The target is a glucan endo-1,3-beta-D-glucosidase from rosids.

Target sequence: MSTTTTTTLLLSLLVLHYLSEIPTTKPNQTMSTTTTTLLLSLLVLHYLSTTANGIGFNYGTLGNNLPPPLQVVNFLKTQTTVDRIKIFDANPDILRAFADSGIAVTVTVGNGEIVGLTDPKAARRWVSTNIKPFYPRTRINYIAVGNEVIHWGDKVMVANLVPAMKSLYHALLLEGIRDIKVRTSI

Starting minibinder sequence: MSEETREEARKNVEKFLEFYQKSSGKDDDDDDEGDVLVLWAESGDSDDVVYVLYKKKGKFYYKRVKPDDL

Co-folded model of the target and the binder:
């Protein structure tokens, strides 16, 4: 889910709300204006709904003799409708390849990193190392903390999940980054 | 998930198969098997269709899986 889509919806609703208030001061036009506002709202919601759908994939999987990241980027841009990917780490070669691609990238904090990232200094270093060099030319939309920790993680990992997410979020703010969301996979 | 999104996902996985088979280096090792990537179609908050691209004996294949099977 992109921040741009949410912002556009909110702005559209605010504009539609504002326009609907103007007609209520003119009784001769209330019925026609209300119908027009409803139709515009339905068209905007339909448009935003159809543009919110997309196709993504997890990239950076193991194996020898796989195509280089730039080749994958060109393939995605020219041959597919994929508009977002998830990688299972924060691989810098992949992040660099997706610079200016228009494809959103979700990076992953591995389960083994969770406890260490509860320390604010470690979280700050993680962001400055793994995010800051590529942001914003690489459109990073999420940092996914862990993989199915709630279902399969041990008690220590589960207990440190939220603190690690908070430390990462604060680290993003300290680096001036406001549009990367921190989430977990369930 | 709409039928259009489901068909789009299937078309994408076919393109992934073709791309990986053509663009991968020569396979020098029978032990180079396993899942290569997971393709999913997103509609709002859910993933309704999931494909796994995998490599076996130097060739790439895909299979459709339910999210529960991952």
């Amino acid at each position: 889910m992109s921040t741009t889509t949410t912002t556009t919806l909110l702005l559209s609703l605010l504009v539609l709300h504002y326009l609907s208030e103007i007609p209520t001061t003119k009784p001769n036009q209330t019925m026609s204006t209300t119908t027009t506002t409803l139709l515009l709202s339905l068209l905007v919601l339909h448009y935003l709904s159809t543009t919110a759908n997309g196709i993504g994939f997890n990239y950076g999987t193991l194996g020898n003799n796989l195509p280089p990241p730039l080749q994958v980027v060109n393939f995605l841009k020219t041959q597919t409708t994929v508009d977002r990917i998830k990688i299972f780490d924060a691989n810098p070669d992949i992040l660099r390849a997706f610079a200016d691609s228009g494809i959103a990238v979700t990076v992953t904090v591995g389960n083994g990193e969770i406890v260490g990232l509860t320390d604010p200094k470690a979280a700050r270093r993680w962001v400055s190392t793994n995010i800051k060099p590529f942001y914003p030319r690489t459109r990073i939309n999420y940092i996914a903390v862990g993989n199915e920790v709630i279902h399969w993680g041990d008690k220590v990992m589960v207990a440190n999940l939220v603190p690690a997410m908070k430390s990462l979020y604060h680290a993003l703010l300290l680096e001036g980054i406001r549009d990367i969301k921190v989430r977990t996979s369930i | 998930m709409s039928e259009e999104t489901r068909e789009e996902a299937r078309k994408n996985v076919e393109k992934f198969l073709e791309f990986y088979q053509k663009s991968s280096g020569k396979d020098d090792d029978d032990d180079d098997e396993g899942d290569v990537l997971v393709l999913w179609a997103e509609s709002g908050d859910s993933d309704d269709v999931v494909y796994v691209l995998y490599k076996k004996k130097g060739k790439f294949y895909y299979k459709r899986v339910k999210p529960d099977d991952l």

All structures and binding outcomes here are computed, with predicted interfaces standing in for measurements.

The first variant, Glu8Ile, replaced a glutamate in the binder's first helix that lay against target Ile55 and Thr81 and hydrogen-bonded to the latter. Computed binding went down relative to the baseline, the best design so far, and no reliable complex emerged. Isoleucine cannot make that hydrogen bond, which may have mattered in this setting.

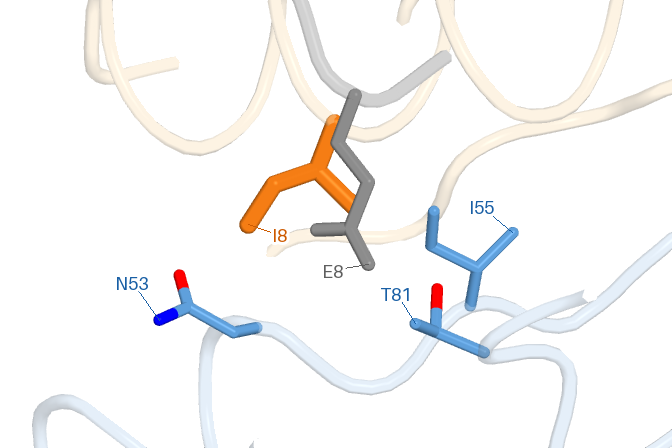
Glu8Ile near target Asn53, Ile55 and Thr81, with the old side chain gray, the new one orange and target residues blue. Each close-up shows one of several predicted models, with close polar atoms joined by dashes; some don't hold up in repeat predictions, and the text doesn't count them.

Tyr20Val shrank a helix residue that rested on target Leu66 and Pro67. Predicted binding was essentially unchanged. Valine reached both residues in a shifted pose, suggesting that these contacts did not require a ring.

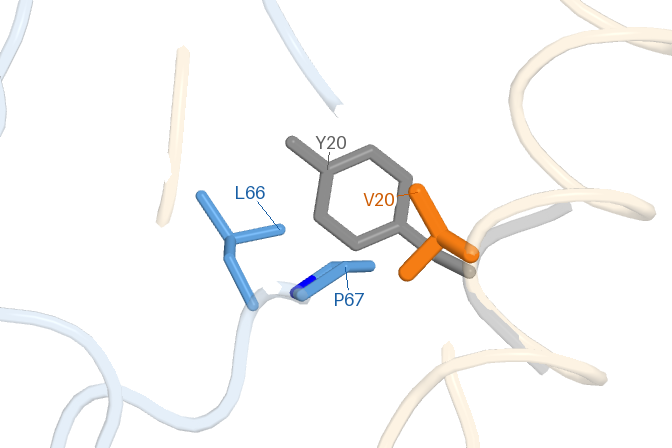
Tyr20Val beside target Leu66 and Pro67, with the old binder superimposed on the new pose.

Lys15Gln altered a helix lysine that leaned on target Phe75 and hydrogen-bonded to the backbone of Gln79. The variant was a poorer predicted binder, with an uncertain placement. Glutamine, being shorter and uncharged, may have covered the ring less well.

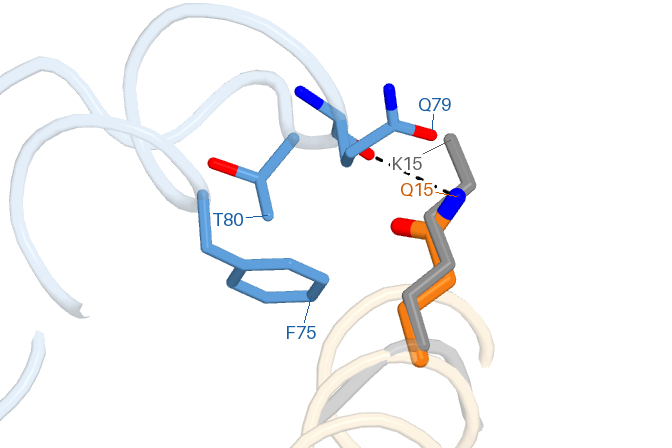
Lys15Gln with target Phe75, Gln79 and Thr80.

In Phe16Arg/Gly25Ala, the original helix phenylalanine sat among target Phe57, Phe75, Leu76 and Val82, while the loop glycine shared a backbone hydrogen bond with target Asn65. The pair was predicted to diminish binding and gave no dependable pose. A charge in that hydrophobic pocket was a plausible cause, though neither substitution was tried alone.

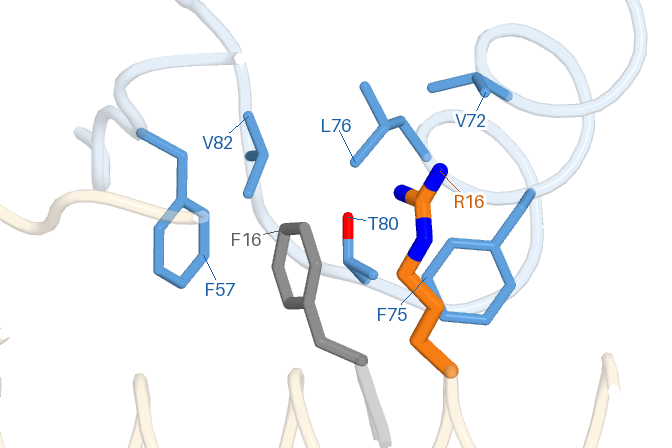
Phe16Arg amid target Phe57, Val72, Phe75, Leu76, Thr80 and Val82.

Ala9Phe/Leu39Phe enlarged a helix residue that grazed target Ile55 and a first-strand residue that contacted target Phe57. Computed binding fell, and the binder could not be placed with confidence. Either ring, or both, may have crowded the interface.

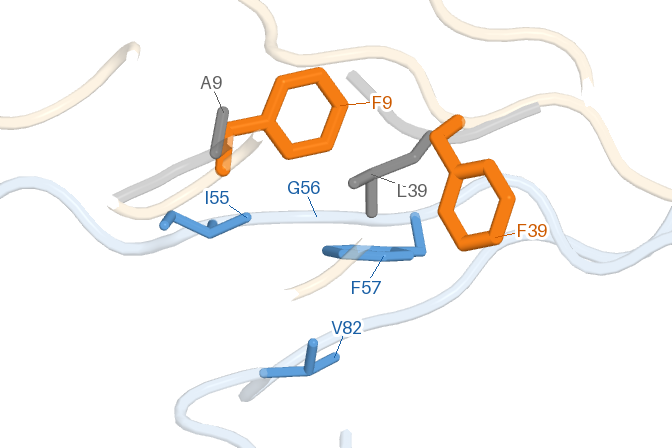
Ala9Phe/Leu39Phe near target Ile55, Gly56, Phe57 and Val82.

Ser46Pro changed a loop residue with no persistent target contact. Predicted binding was improved, and the variant became the baseline. Proline also stayed clear of the target, so contacts did not explain the gain, although it may have stiffened the loop.

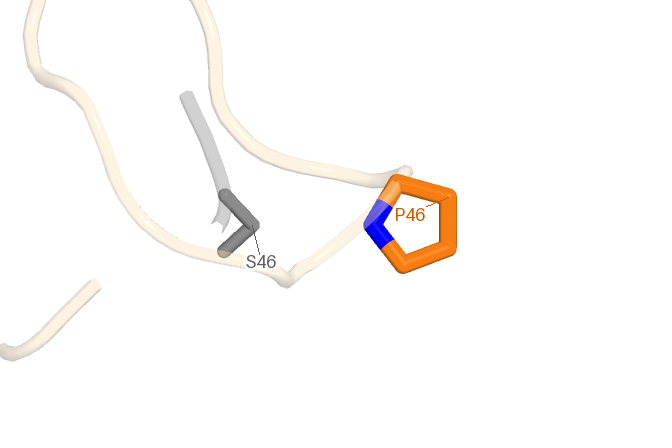
Ser46Pro, with the old binder superimposed on the new pose and no target residue close enough to draw.

Glu8Ile/Leu37Gly replaced the glutamate that hydrogen-bonded to target Thr81 and a strand leucine that lay on target Phe57. Computed binding rose sharply, and both substitutions were carried forward. Ile8 only brushed target Asn53 and Thr81, Gly37 only brushed Phe57, Asn58 and Gly60, and binder Lys15 lost its bond to target Gln79. Removing the leucine may have let the strand settle against the target, since Glu8Ile alone had lowered predicted binding. However, that earlier variant lacked Pro46, and Leu37Gly was never isolated.

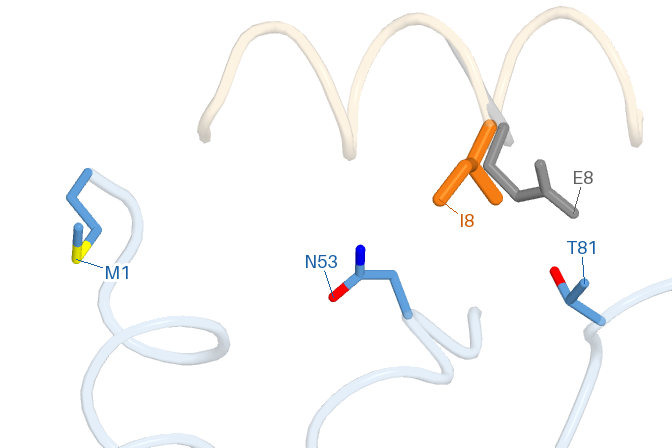
Glu8Ile with target Met1, Asn53 and Thr81.

Asn12Gly removed a helix side chain that hydrogen-bonded to both the backbone and the side chain of target Thr81. The variant was expected to be a weaker binder. Glycine made no lasting contact, although binder Lys15 regained its bond to target Gln79. The loss of a polar anchor and glycine's low helix propensity could both have contributed.

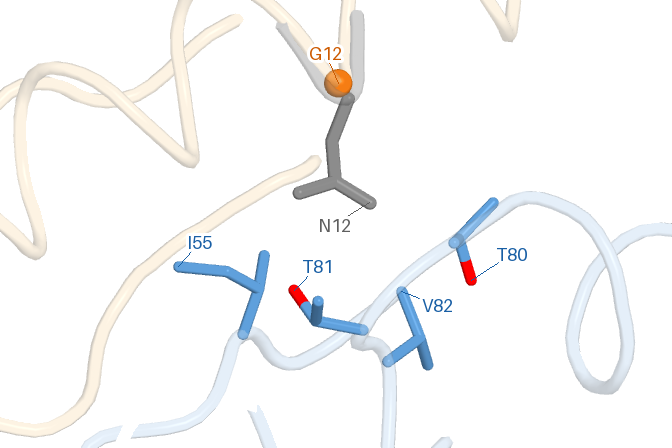
Asn12Gly facing target Ile55, Thr80, Thr81 and Val82.

Phe19Glu/Asp32Asn exchanged a helix ring lying across target Pro67, Gln71, Val72 and Phe75, along with a loop aspartate bonded to the backbone of target Asn64. Predicted binding was greatly reduced, and no credible pose remained. A carboxylate on that largely nonpolar surface seemed the likelier cause, but the two effects were not separated.

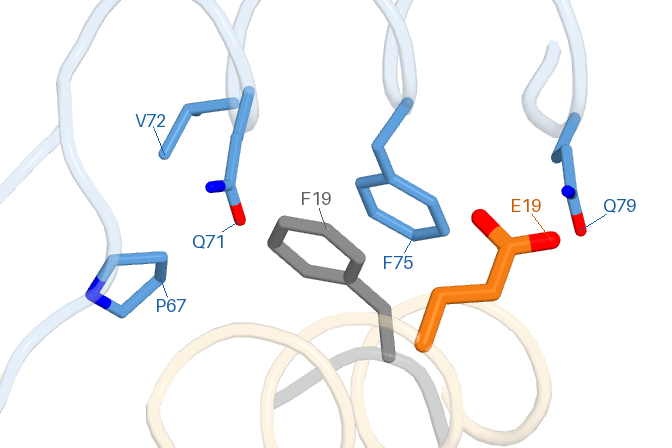
Phe19Glu with target Pro67, Gln71, Val72, Phe75 and Gln79, the variant superimposed on the earlier pose.

Phe16His/Tyr20Ile changed the ring nestled among target Phe57, Phe75, Leu76, Thr80 and Val82, and the tyrosine on target Pro67. The result was a much poorer predicted binder with no well-defined placement. Because valine had been tolerated at position 20 in an earlier baseline, suspicion fell mainly on the polar histidine, which, like arginine, would suit the pocket poorly.

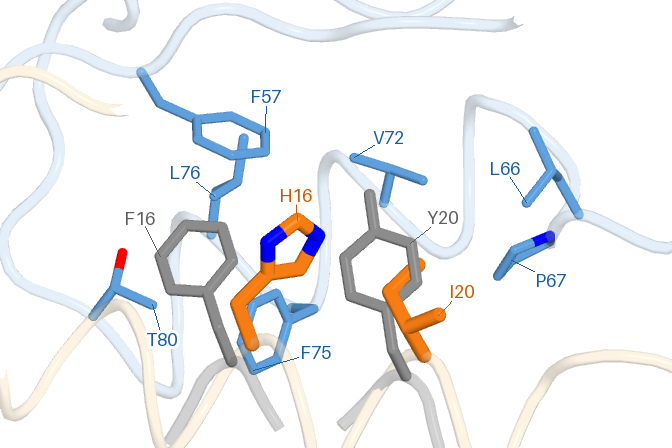
Phe16His/Tyr20Ile among target Phe57, Leu66, Pro67, Val72, Phe75, Leu76 and Thr80.

Val36Ala trimmed a strand residue whose backbone hydrogen-bonded to that of target Gly60. Computed binding went down. The bond disappeared, and alanine merely skimmed target Leu66. Valine favors strand geometry more than alanine does, so it may have held the backbone in position.

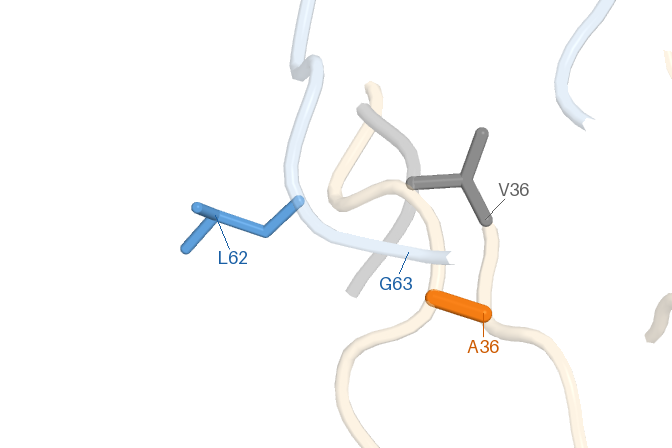
Val36Ala near target Leu62 and Gly63, with the old binder superimposed on the new pose.

Ser23Tyr enlarged a residue at the end of the helix that touched target Pro67. This was predicted to boost binding, and Tyr23 joined the baseline. The tyrosine covered both Pro67 and Pro68, and binder Val36 met target Leu66, while binder Ser24 lost its bond to target Asn65. Aromatic rings stack well on prolines, which probably explained the gain.

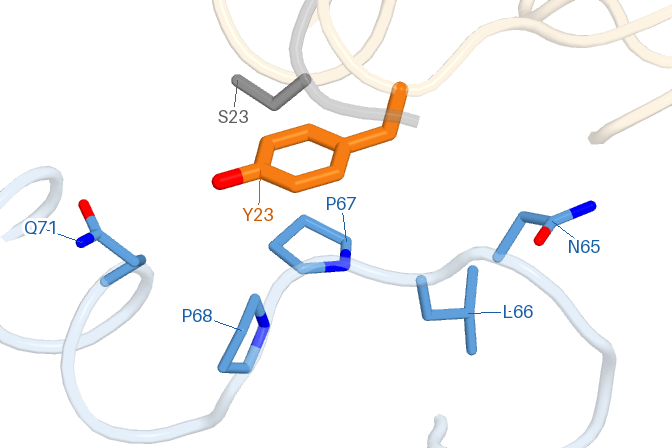
Ser23Tyr beside target Asn65, Leu66, Pro67, Pro68 and Gln71, with the old binder superimposed on the new pose.

Val38Ala shortened a strand residue that met target Asn58 through both its side chain and a backbone hydrogen bond. Predicted binding stayed about level. Alanine kept only the hydrogen bond, implying that the side-chain contact added little.

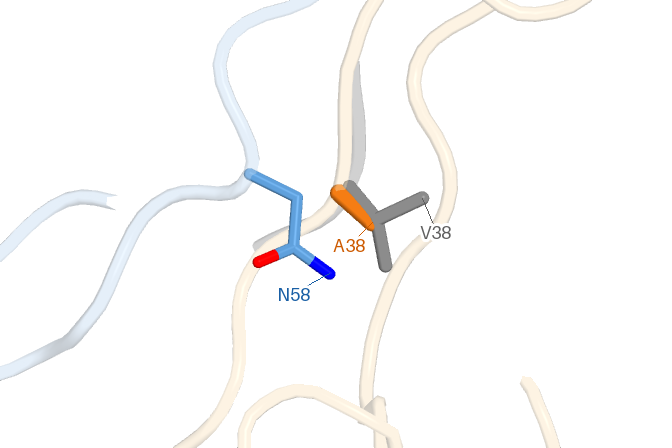
Val38Ala opposite target Asn58.

Leu39Thr put a smaller, polar residue in place of the strand leucine lying against target Ile55 and Phe57. Computed binding dropped steeply. Threonine retained only Phe57, and binder Val38 lost its side-chain contact with target Asn58. Either the shorter reach or the hydroxyl could have been responsible.

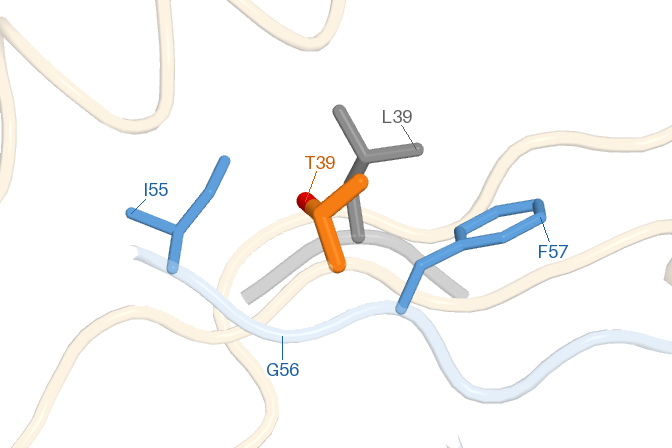
Leu39Thr along target Ile55, Gly56 and Phe57.

Leu39Val replaced the same leucine on target Ile55 and Phe57 with a nonpolar residue of threonine's shape. Predicted binding was about the same as the baseline's. Valine also reached only Phe57, so threonine's penalty probably came from placing a hydroxyl in hydrophobic surroundings, rather than from losing Ile55.

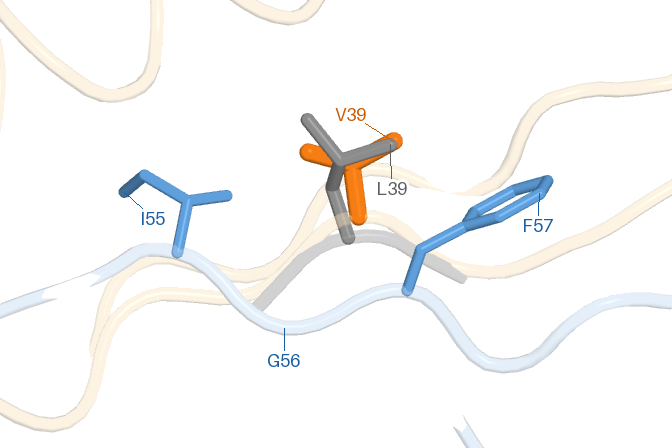
Leu39Val along target Ile55, Gly56 and Phe57.

Tyr23Asn/Glu42Pro removed the ring on target Pro67 and Pro68 and a loop glutamate that formed a salt bridge with target Arg84. The combination was expected to be a weaker binder. Asn23 touched target Pro67 and hydrogen-bonded to Gln71, while Pro42 lay against target Asn53 and Ile55. These new contacts apparently did not make up for the lost ring and salt bridge, though each substitution's share was unknown.

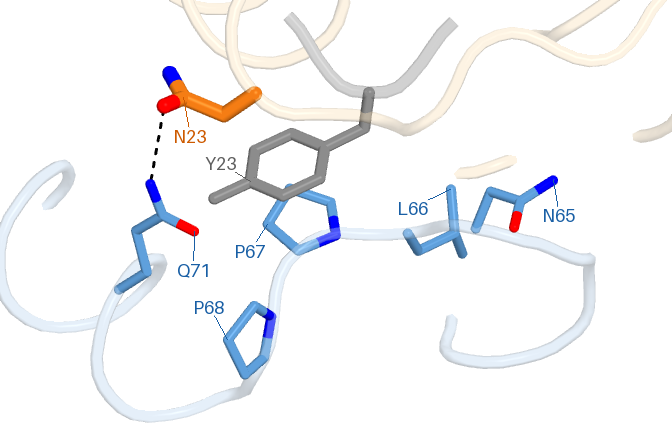
Tyr23Asn with target Asn65, Leu66, Pro67, Pro68 and Gln71.

Lys55Arg altered a residue in the binder's second strand that hydrogen-bonded to the backbone of target Asn64. Computed binding hardly moved. Arginine bonded to the backbones of both Asn64 and Asn65, while binder Glu42 lost its salt bridge to target Arg84. The changes may have offset each other, or both may have mattered little.

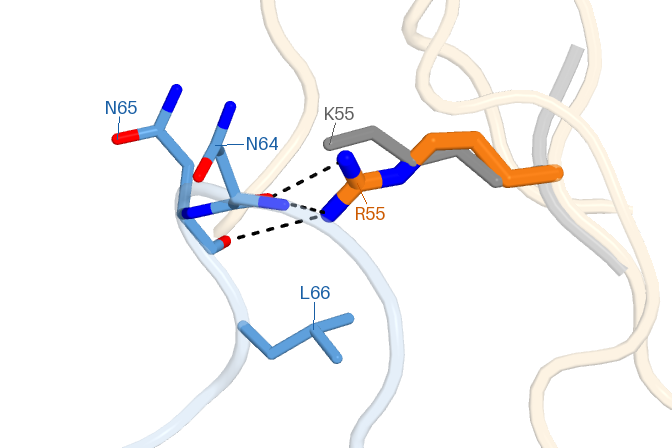
Lys55Arg near target Asn64, Asn65 and Leu66.

Tyr23Phe took the hydroxyl off the ring covering target Pro67 and Pro68. Predicted binding was effectively unchanged, and the baseline kept its tyrosine. Phenylalanine covered the same prolines, suggesting that the ring supplied the benefit.

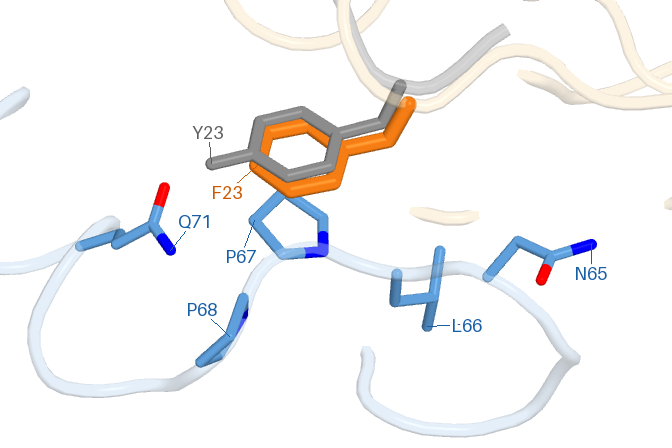
Tyr23Phe with target Asn65, Leu66, Pro67, Pro68 and Gln71.

The best design overall carried Glu8Ile/Ser23Tyr/Leu37Gly/Ser46Pro. It had a confidently modelled interface and was a far better predicted binder than the starting design.

Final sequence: MSEETREIARKNVEKFLEFYQKYSGKDDDDDDEGDVGVLWAESGDPDDVVYVLYKKKGKFYYKRVKPDDL

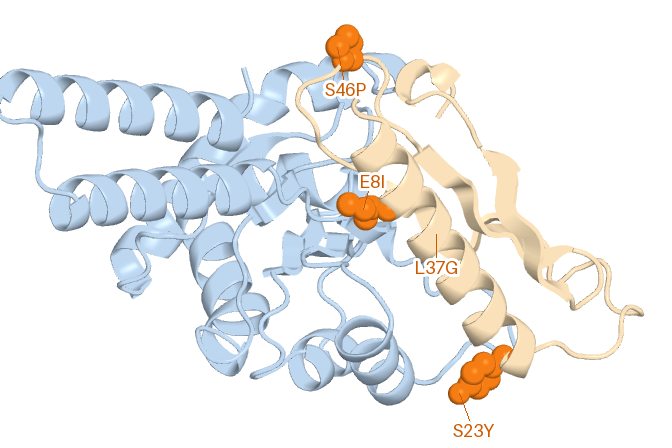
The final complex, with the target pale blue, the binder pale orange and side chains that differ from the start as orange spheres.

Overall, the predictions favored a binder helix with a hydrophobic face. Phe16 filled the pocket around target Phe57, Phe75 and Leu76, Phe19 lay over Val72 and Phe75, and tyrosine or phenylalanine at position 23 covered target Pro67 and Pro68. At the margins, they favored Asn12 for hydrogen bonding to target Thr81 and Lys15 against target Phe75.

They also favored a binder strand pairing with the backbone of target Gly56, Asn58 and Gly60, with valine at position 36 and a nonpolar leucine or valine at 39. Gly37 together with Ile8 was favored, as was Pro46 away from the interface, while positions 20 and 38 tolerated smaller side chains. The choices to avoid, as modelled, were a hydroxyl at 39, glycine at 12, glutamine at 15 and alanine at 36. Evidence from paired substitutions also argued against polar or charged residues at 16 and 19, and against adding rings at both 9 and 39.